Biochemist: The target is a MazF family toxin from Limosilactobacillus: MSKEYYCQGDVLYFDFGALEGNEIGGIRPAVVLSTNAYNKHTQSLIVLPVTTRGTNFNCYVPLYGYKNVHGRVNTAQIYSFSTDRARSLPIDHLTFEDFRRIRLKTMENIL

The starting binder is a nanobody, numbered sequentially along its chain: EVQLVESGGGVVQPGGSLRLSCVASRILSDNDIMAWYRQTPGNQRDWLATIASGDITLYADSVKGRFTVSRDNAKNTVYLQMNSLRPEDTALYYCRDDDDGYWGQGTLVTVSS

Co-folded model of the target and the binder:
Amino acid sequence: MSKEYYCQGDVLYFDFGALEGNEIGGIRPAVVLSTNAYNKHTQSLIVLPVTTRGTNFNCYVPLYGYKNVHGRVNTAQIYSFSTDRARSLPIDHLTFEDFRRIRLKTMENIL
Amino acid sequence: EVQLVESGGGVVQPGGSLRLSCVASRILSDNDIMAWYRQTPGNQRDWLATIASGDITLYADSVKGRFTVSRDNAKNTVYLQMNSLRPEDTALYYCRDDDDGYWGQGTLVTVSS
């Protein structure tokens, strides 16, 4: 895909790779966690995967009211990948409130 | 547990067409993310096509314009229409439920003159 850069809070279909087993990987929506400056200068994204199924865990943050994305953000699975793994243009952009909640939850998993 | 069963593979000459089917053991909905992959011996499985929420379709550059993914939720089936087949398309083709990570057993496609 030929793209300039992706914005923090964008949601897009992203290739998580790692297709062994029954979990983790494949093409799914991803939330861009990394800053616009990081995304532009590194040609990489720090992303969190979105799942529509599975057990509700404390680390999951549900998304409501978006045009295209459905599911829950897994804040415990932080990935830094090349933008070459992007499989769509952004399909949604998170509200300030949803992004803030996701960022806080992600930090809680690390601190 | 979800089972996925692919069918429709076979031997075809270059330039030919095949339609693969993937039948799921559970009810499929418009919110499911279903995908097709292929694999040659000794290599990782390559992503080919995805059909996702709202019937959004996504394709790898190598198959864009030649392959079309679709689904019929009433039949719990996902399809891959493959046109203008080339020898390099020879592979074992897998259906995957990308949300839950379940794989089918694969169906072999051989393109040879």

Where does it sit?

Structural biologist: Its CDR2 lies by target Tyr13, CDR3 runs along target Gly26 to Arg28, and aspartates from CDR1 and CDR3 pair with target Arg53. All structures and binding outcomes here are computed, not measured.

Biochemist: Is S53Q, in CDR2, deleterious to binding?

Structural biologist: No, it is predicted to be advantageous and becomes the running best. Serine only grazes target Tyr13, Asn68 and His70. Glutamine packs against His70 and hydrogen-bonds to its backbone, while its own backbone bonds to Tyr13. The longer reach probably outweighs some packing lost elsewhere.

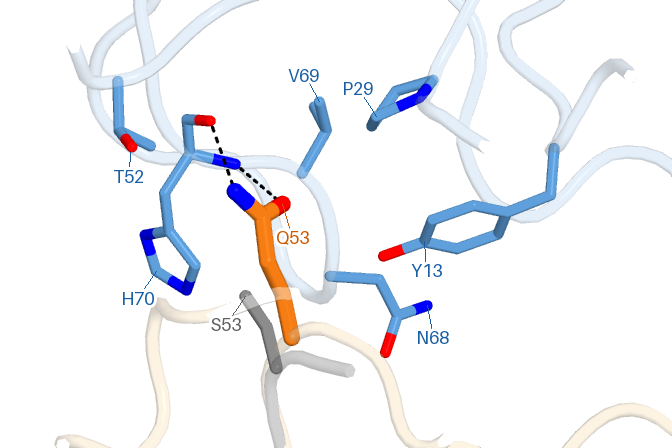
S53Q near target Tyr13 and His70, with the old side chain gray, the new one orange and target residues blue. Only one of the repeated predictions is pictured each time, with dashes for its possible hydrogen bonds; the text goes by what most predictions agree on, which may be fewer bonds.

Biochemist: Were the binder to carry R26Y, in CDR1, how would it fare?

Structural biologist: Likely on par with the running best, which stays. Tyrosine removes a positive charge near target Arg53 but finds no lasting contact, so any repulsion there seems mild.

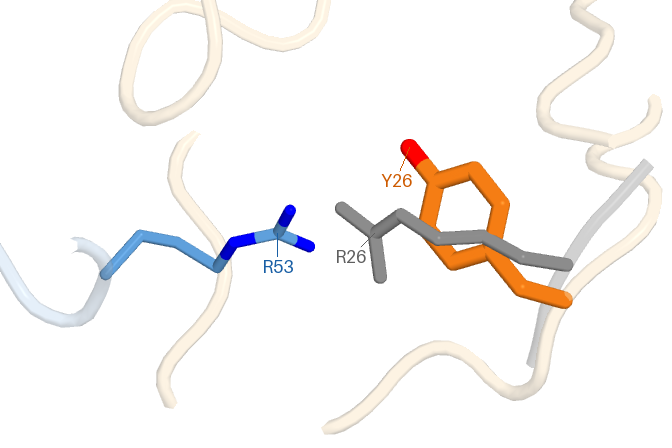
R26Y with target Arg53.

Biochemist: Does Y102F, in CDR3, hurt binding?

Structural biologist: No, predicted binding is essentially unchanged, so tyrosine stays. Neither ring keeps steady contact with the target in this background, suggesting the hydroxyl contributes little.

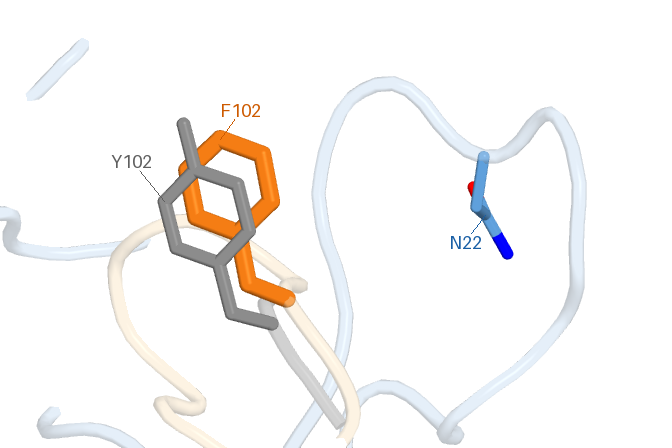
Y102F with target Asn22.

Biochemist: Is the neighboring G101M a gain, a loss or neutral?

Structural biologist: Neutral in the prediction, and not kept. Glycine makes no stable contact, whereas methionine rests against target Asn22, Glu23 and Ile24. The extra contact brings no evident benefit.

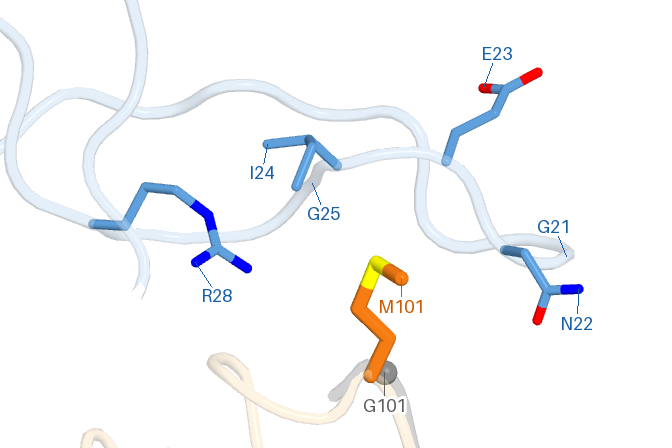
G101M beside target Asn22, Glu23 and Ile24.

Biochemist: What would you anticipate from L58Q, in CDR2?

Structural biologist: A large predicted decline, so leucine stays. It packs against target Tyr13 and Arg87, while the glutamine variant cannot be placed reliably. A polar amide may be a poor substitute for hydrocarbon against that ring.

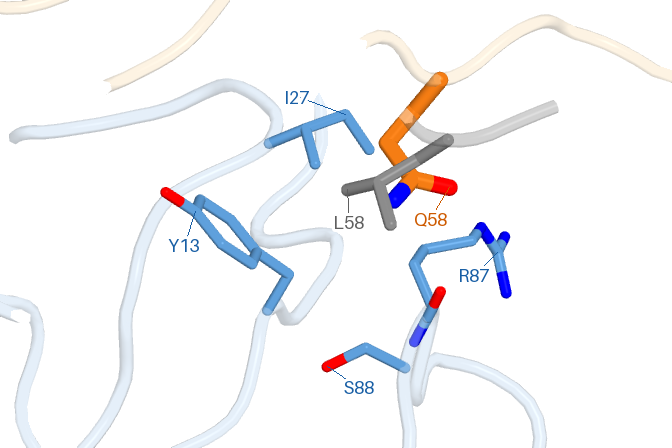
L58Q with target Tyr13 and Arg87.

Biochemist: Is D100E, in CDR3, deleterious?

Structural biologist: No, it is predicted to be neutral, and aspartate remains. Both acids lie against target Arg53 and form a salt bridge with it. The flexible arginine presumably accommodates either length.

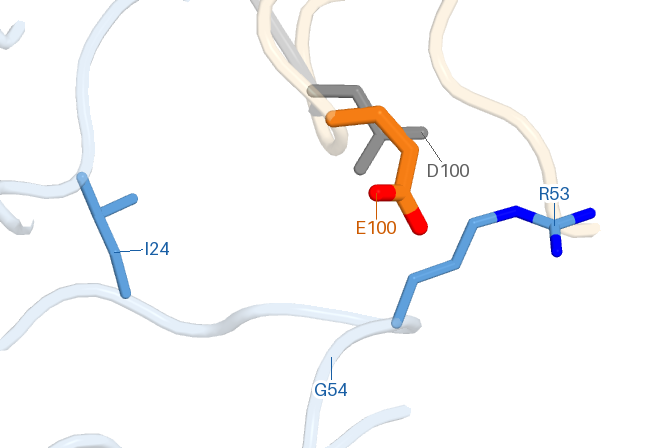
D100E with target Arg53.

Biochemist: How would a binder with D98M, also in CDR3, compare?

Structural biologist: Likely far worse than the running best, so it is dropped. Methionine preserves the packing on target Gly26 and the main-chain bond to Arg28, but loses aspartate's hydrogen bond to the Ile27 backbone. That polar link probably anchors the loop.

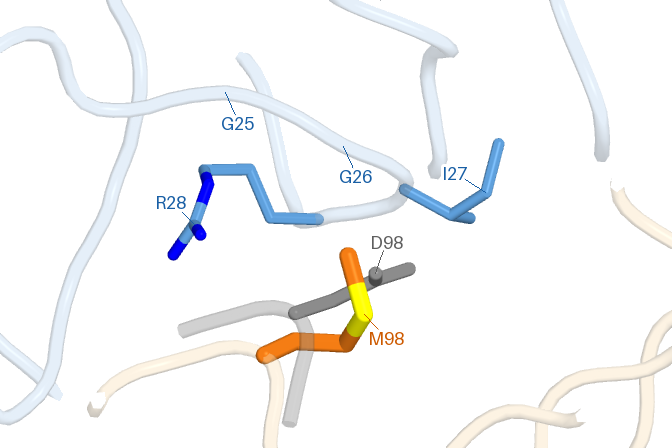
D98M beside target Gly26, Ile27 and Arg28.

Biochemist: Does L58M hurt binding?

Structural biologist: Yes, it is predicted to hurt, and leucine stays. Methionine retains target Tyr13 and Arg87 and adds Ile27, but among other shifts, binder Asp98 loses its packing on target Gly26. Being nonpolar seems insufficient; leucine's branched shape may matter too.

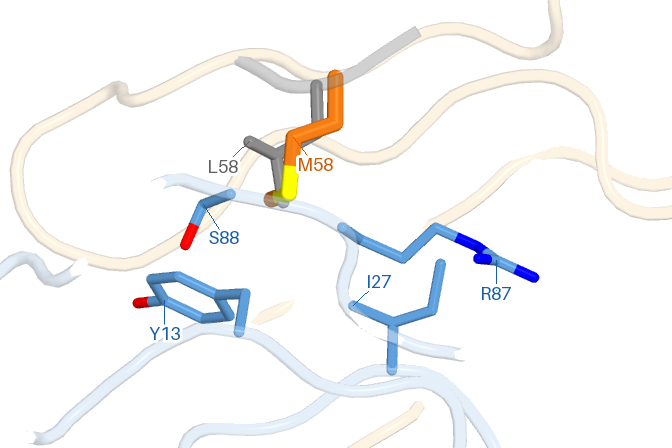
L58M among target Tyr13, Ile27 and Arg87.

Biochemist: How would you label G54R, in CDR2: gain, loss or neutral?

Structural biologist: A predicted gain, joining S53Q in the running best. Glycine has no steady partner, while arginine packs against target Asn68 and hydrogen-bonds to the Lys67 backbone. A long donor suits a loop's exposed carbonyls, apparently outweighing binder Asp99's lost bonds to target Arg28 and Thr52.

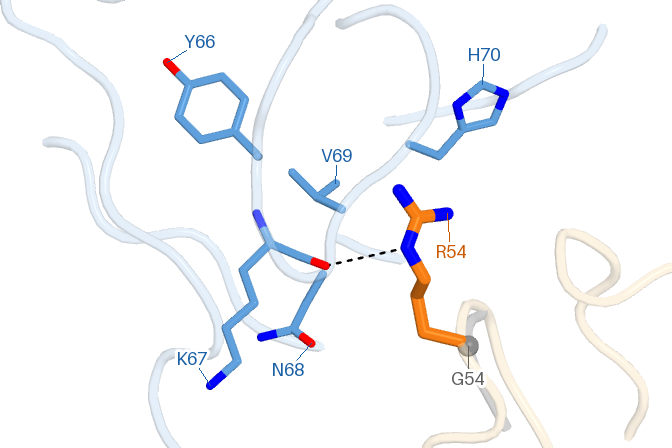
G54R beside target Lys67 and Asn68.

Biochemist: What would you expect of A52G, in the same loop?

Structural biologist: A predicted improvement, which is carried forward. Alanine presses on target Tyr13, whereas glycine hardly reaches it. Binder Ile33 now packs on that ring, though binder Ile56 loses target Asn68. Removing the methyl may let the ring nestle better against the binder.

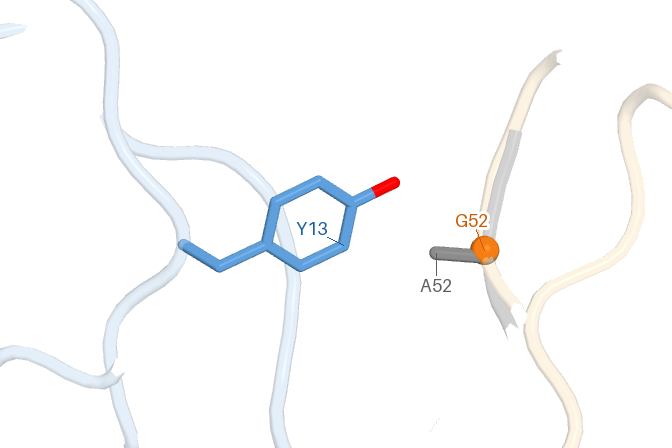
A52G with target Tyr13.

Biochemist: Is N31L, in CDR1, deleterious?

Structural biologist: No, it comes out neutral in the prediction and is not kept. Leucine gives up asparagine's packing on target His70. Binder Asp32 trades its salt bridge with target Arg53 for a hydrogen bond to His70, perhaps compensating.

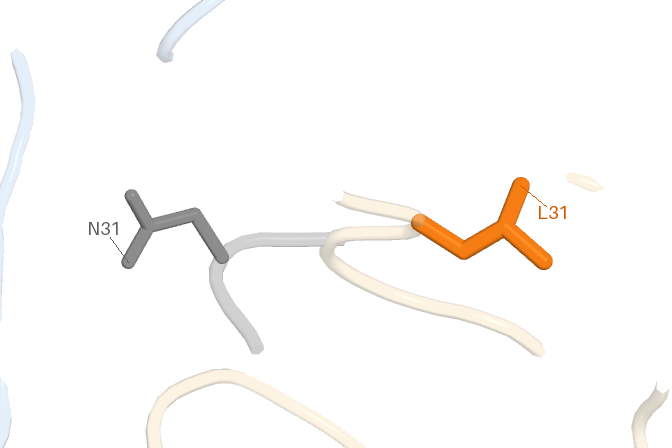
N31L, with the old binder laid onto the new pose and no target residue close enough to draw.

Biochemist: Were the binder to carry Q53H, how would it fare?

Structural biologist: Likely worse than the running best, so glutamine remains. Histidine preserves the contacts with target Tyr13 and His70 and adds packing on Pro29. The contacts don't explain the decline.

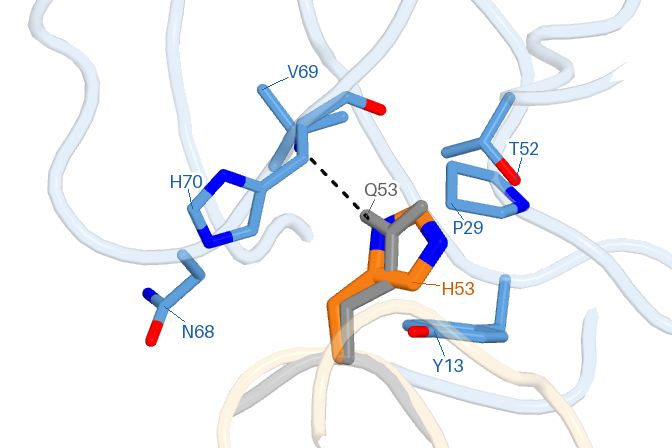
Q53H among target Tyr13, Pro29 and His70.

Biochemist: Does L58Y hurt binding?

Structural biologist: Yes, badly, by prediction, and it is discarded. Leucine packs on target Tyr13, but the tyrosine variant has no dependable modeled position. Its ring may be too bulky for a spot that fits leucine.

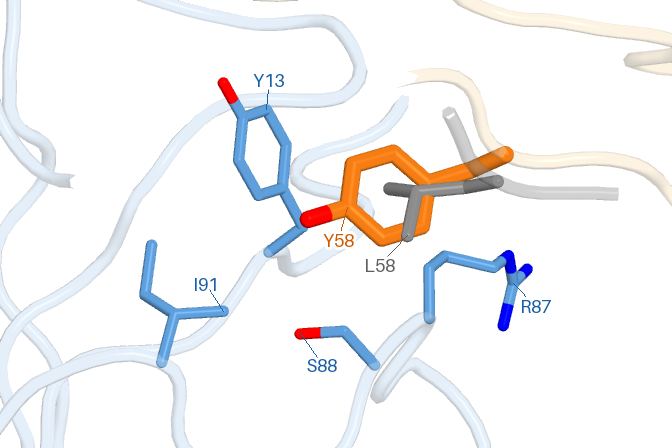
L58Y with target Tyr13 and Arg87.

Biochemist: Gain, loss or neutral for R54K?

Structural biologist: Neutral as modeled, so arginine stays. Both residues hydrogen-bond to the backbone of target Tyr66 and Lys67 and lie against Asn68. A long, positively charged donor seems sufficient.

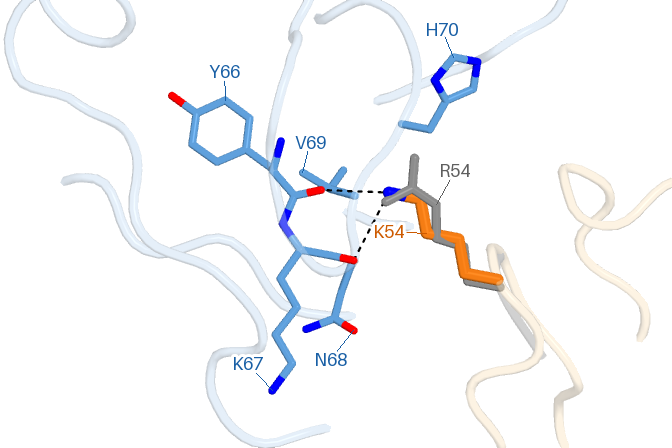
R54K beside target Tyr66, Lys67 and Asn68.

Biochemist: What would you anticipate from R26A?

Structural biologist: Essentially no predicted change, and it is not adopted. Like tyrosine, alanine removes the charge near target Arg53 without finding a partner, suggesting this position is peripheral.

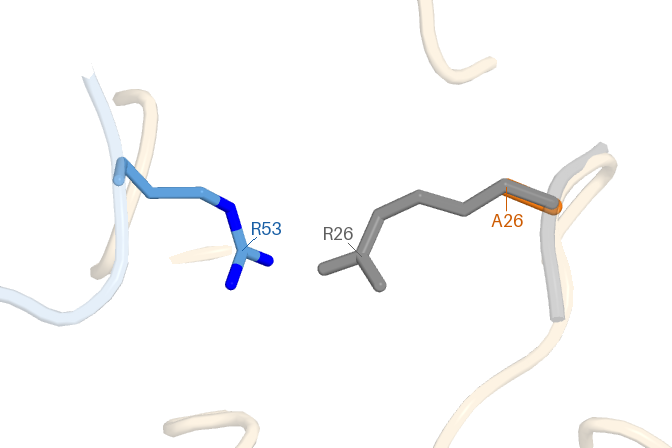
R26A with target Arg53.

Biochemist: Is G52V deleterious?

Structural biologist: Yes, strongly so in the prediction, and glycine stays. Glycine only brushes target Tyr13, and with valine the binder cannot be placed with confidence. Since alanine also trails glycine, crowding is a plausible cause.

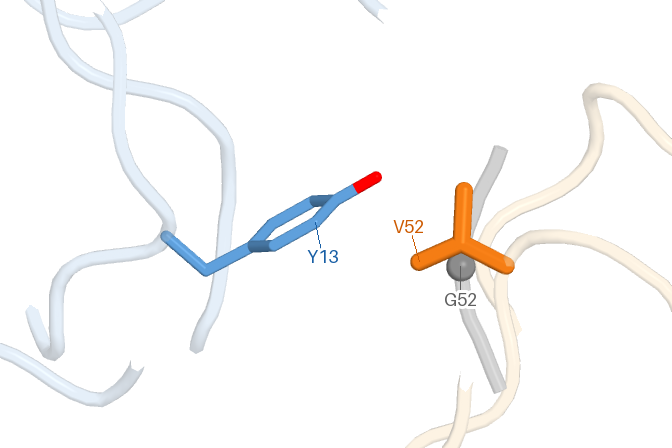
G52V with target Tyr13.

Biochemist: How would a binder carrying N31Y fare?

Structural biologist: Likely level with the running best, so asparagine remains. Both pack against target His70, and the larger ring offers no apparent advantage.

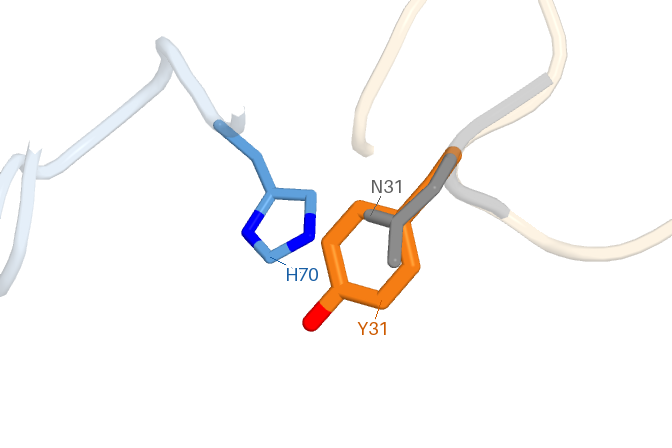
N31Y with target His70.

Biochemist: Which design is best overall?

Structural biologist: The one combining A52G, S53Q and G54R. It is predicted to bind far better than the start, with moderate confidence in its interface.

Its sequence is: EVQLVESGGGVVQPGGSLRLSCVASRILSDNDIMAWYRQTPGNQRDWLATIGQRDITLYADSVKGRFTVSRDNAKNTVYLQMNSLRPEDTALYYCRDDDDGYWGQGTLVTVSS

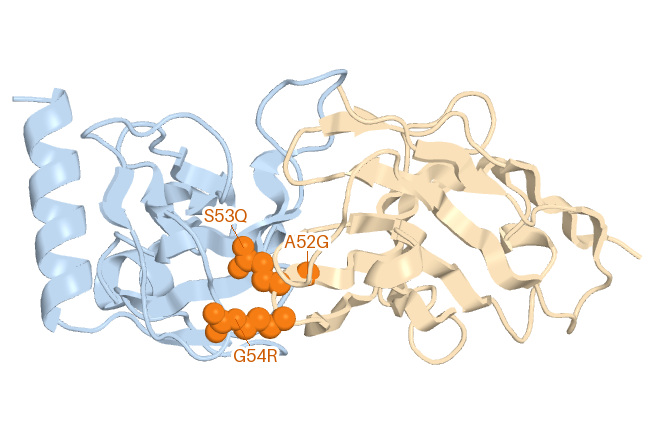
The final complex, with the target pale blue, the binder pale orange and side chains that differ from the start as orange spheres.

Biochemist: What does this target want from a binder?

Structural biologist: The predictions favor a closely fitted CDR2. Around target Tyr13, they prefer glycine at binder position 52 and leucine at 58. Glutamine at binder 53 reaches target His70, and arginine or lysine at binder 54 bonds to the backbone of target Tyr66 and Lys67.

In CDR3, they favor keeping Asp98 for its bond to the target Ile27 backbone, while either acid at 100 pairs with target Arg53. Binder Asp32 and Asp99 also engage that arginine, and framework Trp47 and Trp103 contact the target, though none of these is varied. Binder positions 26, 31, 101 and 102 tolerate the changes tried without benefit.

What the predictions disfavor in the binder is bulk at 52, histidine at 53, methionine at 98, and a polar, unbranched or aromatic replacement for Leu58.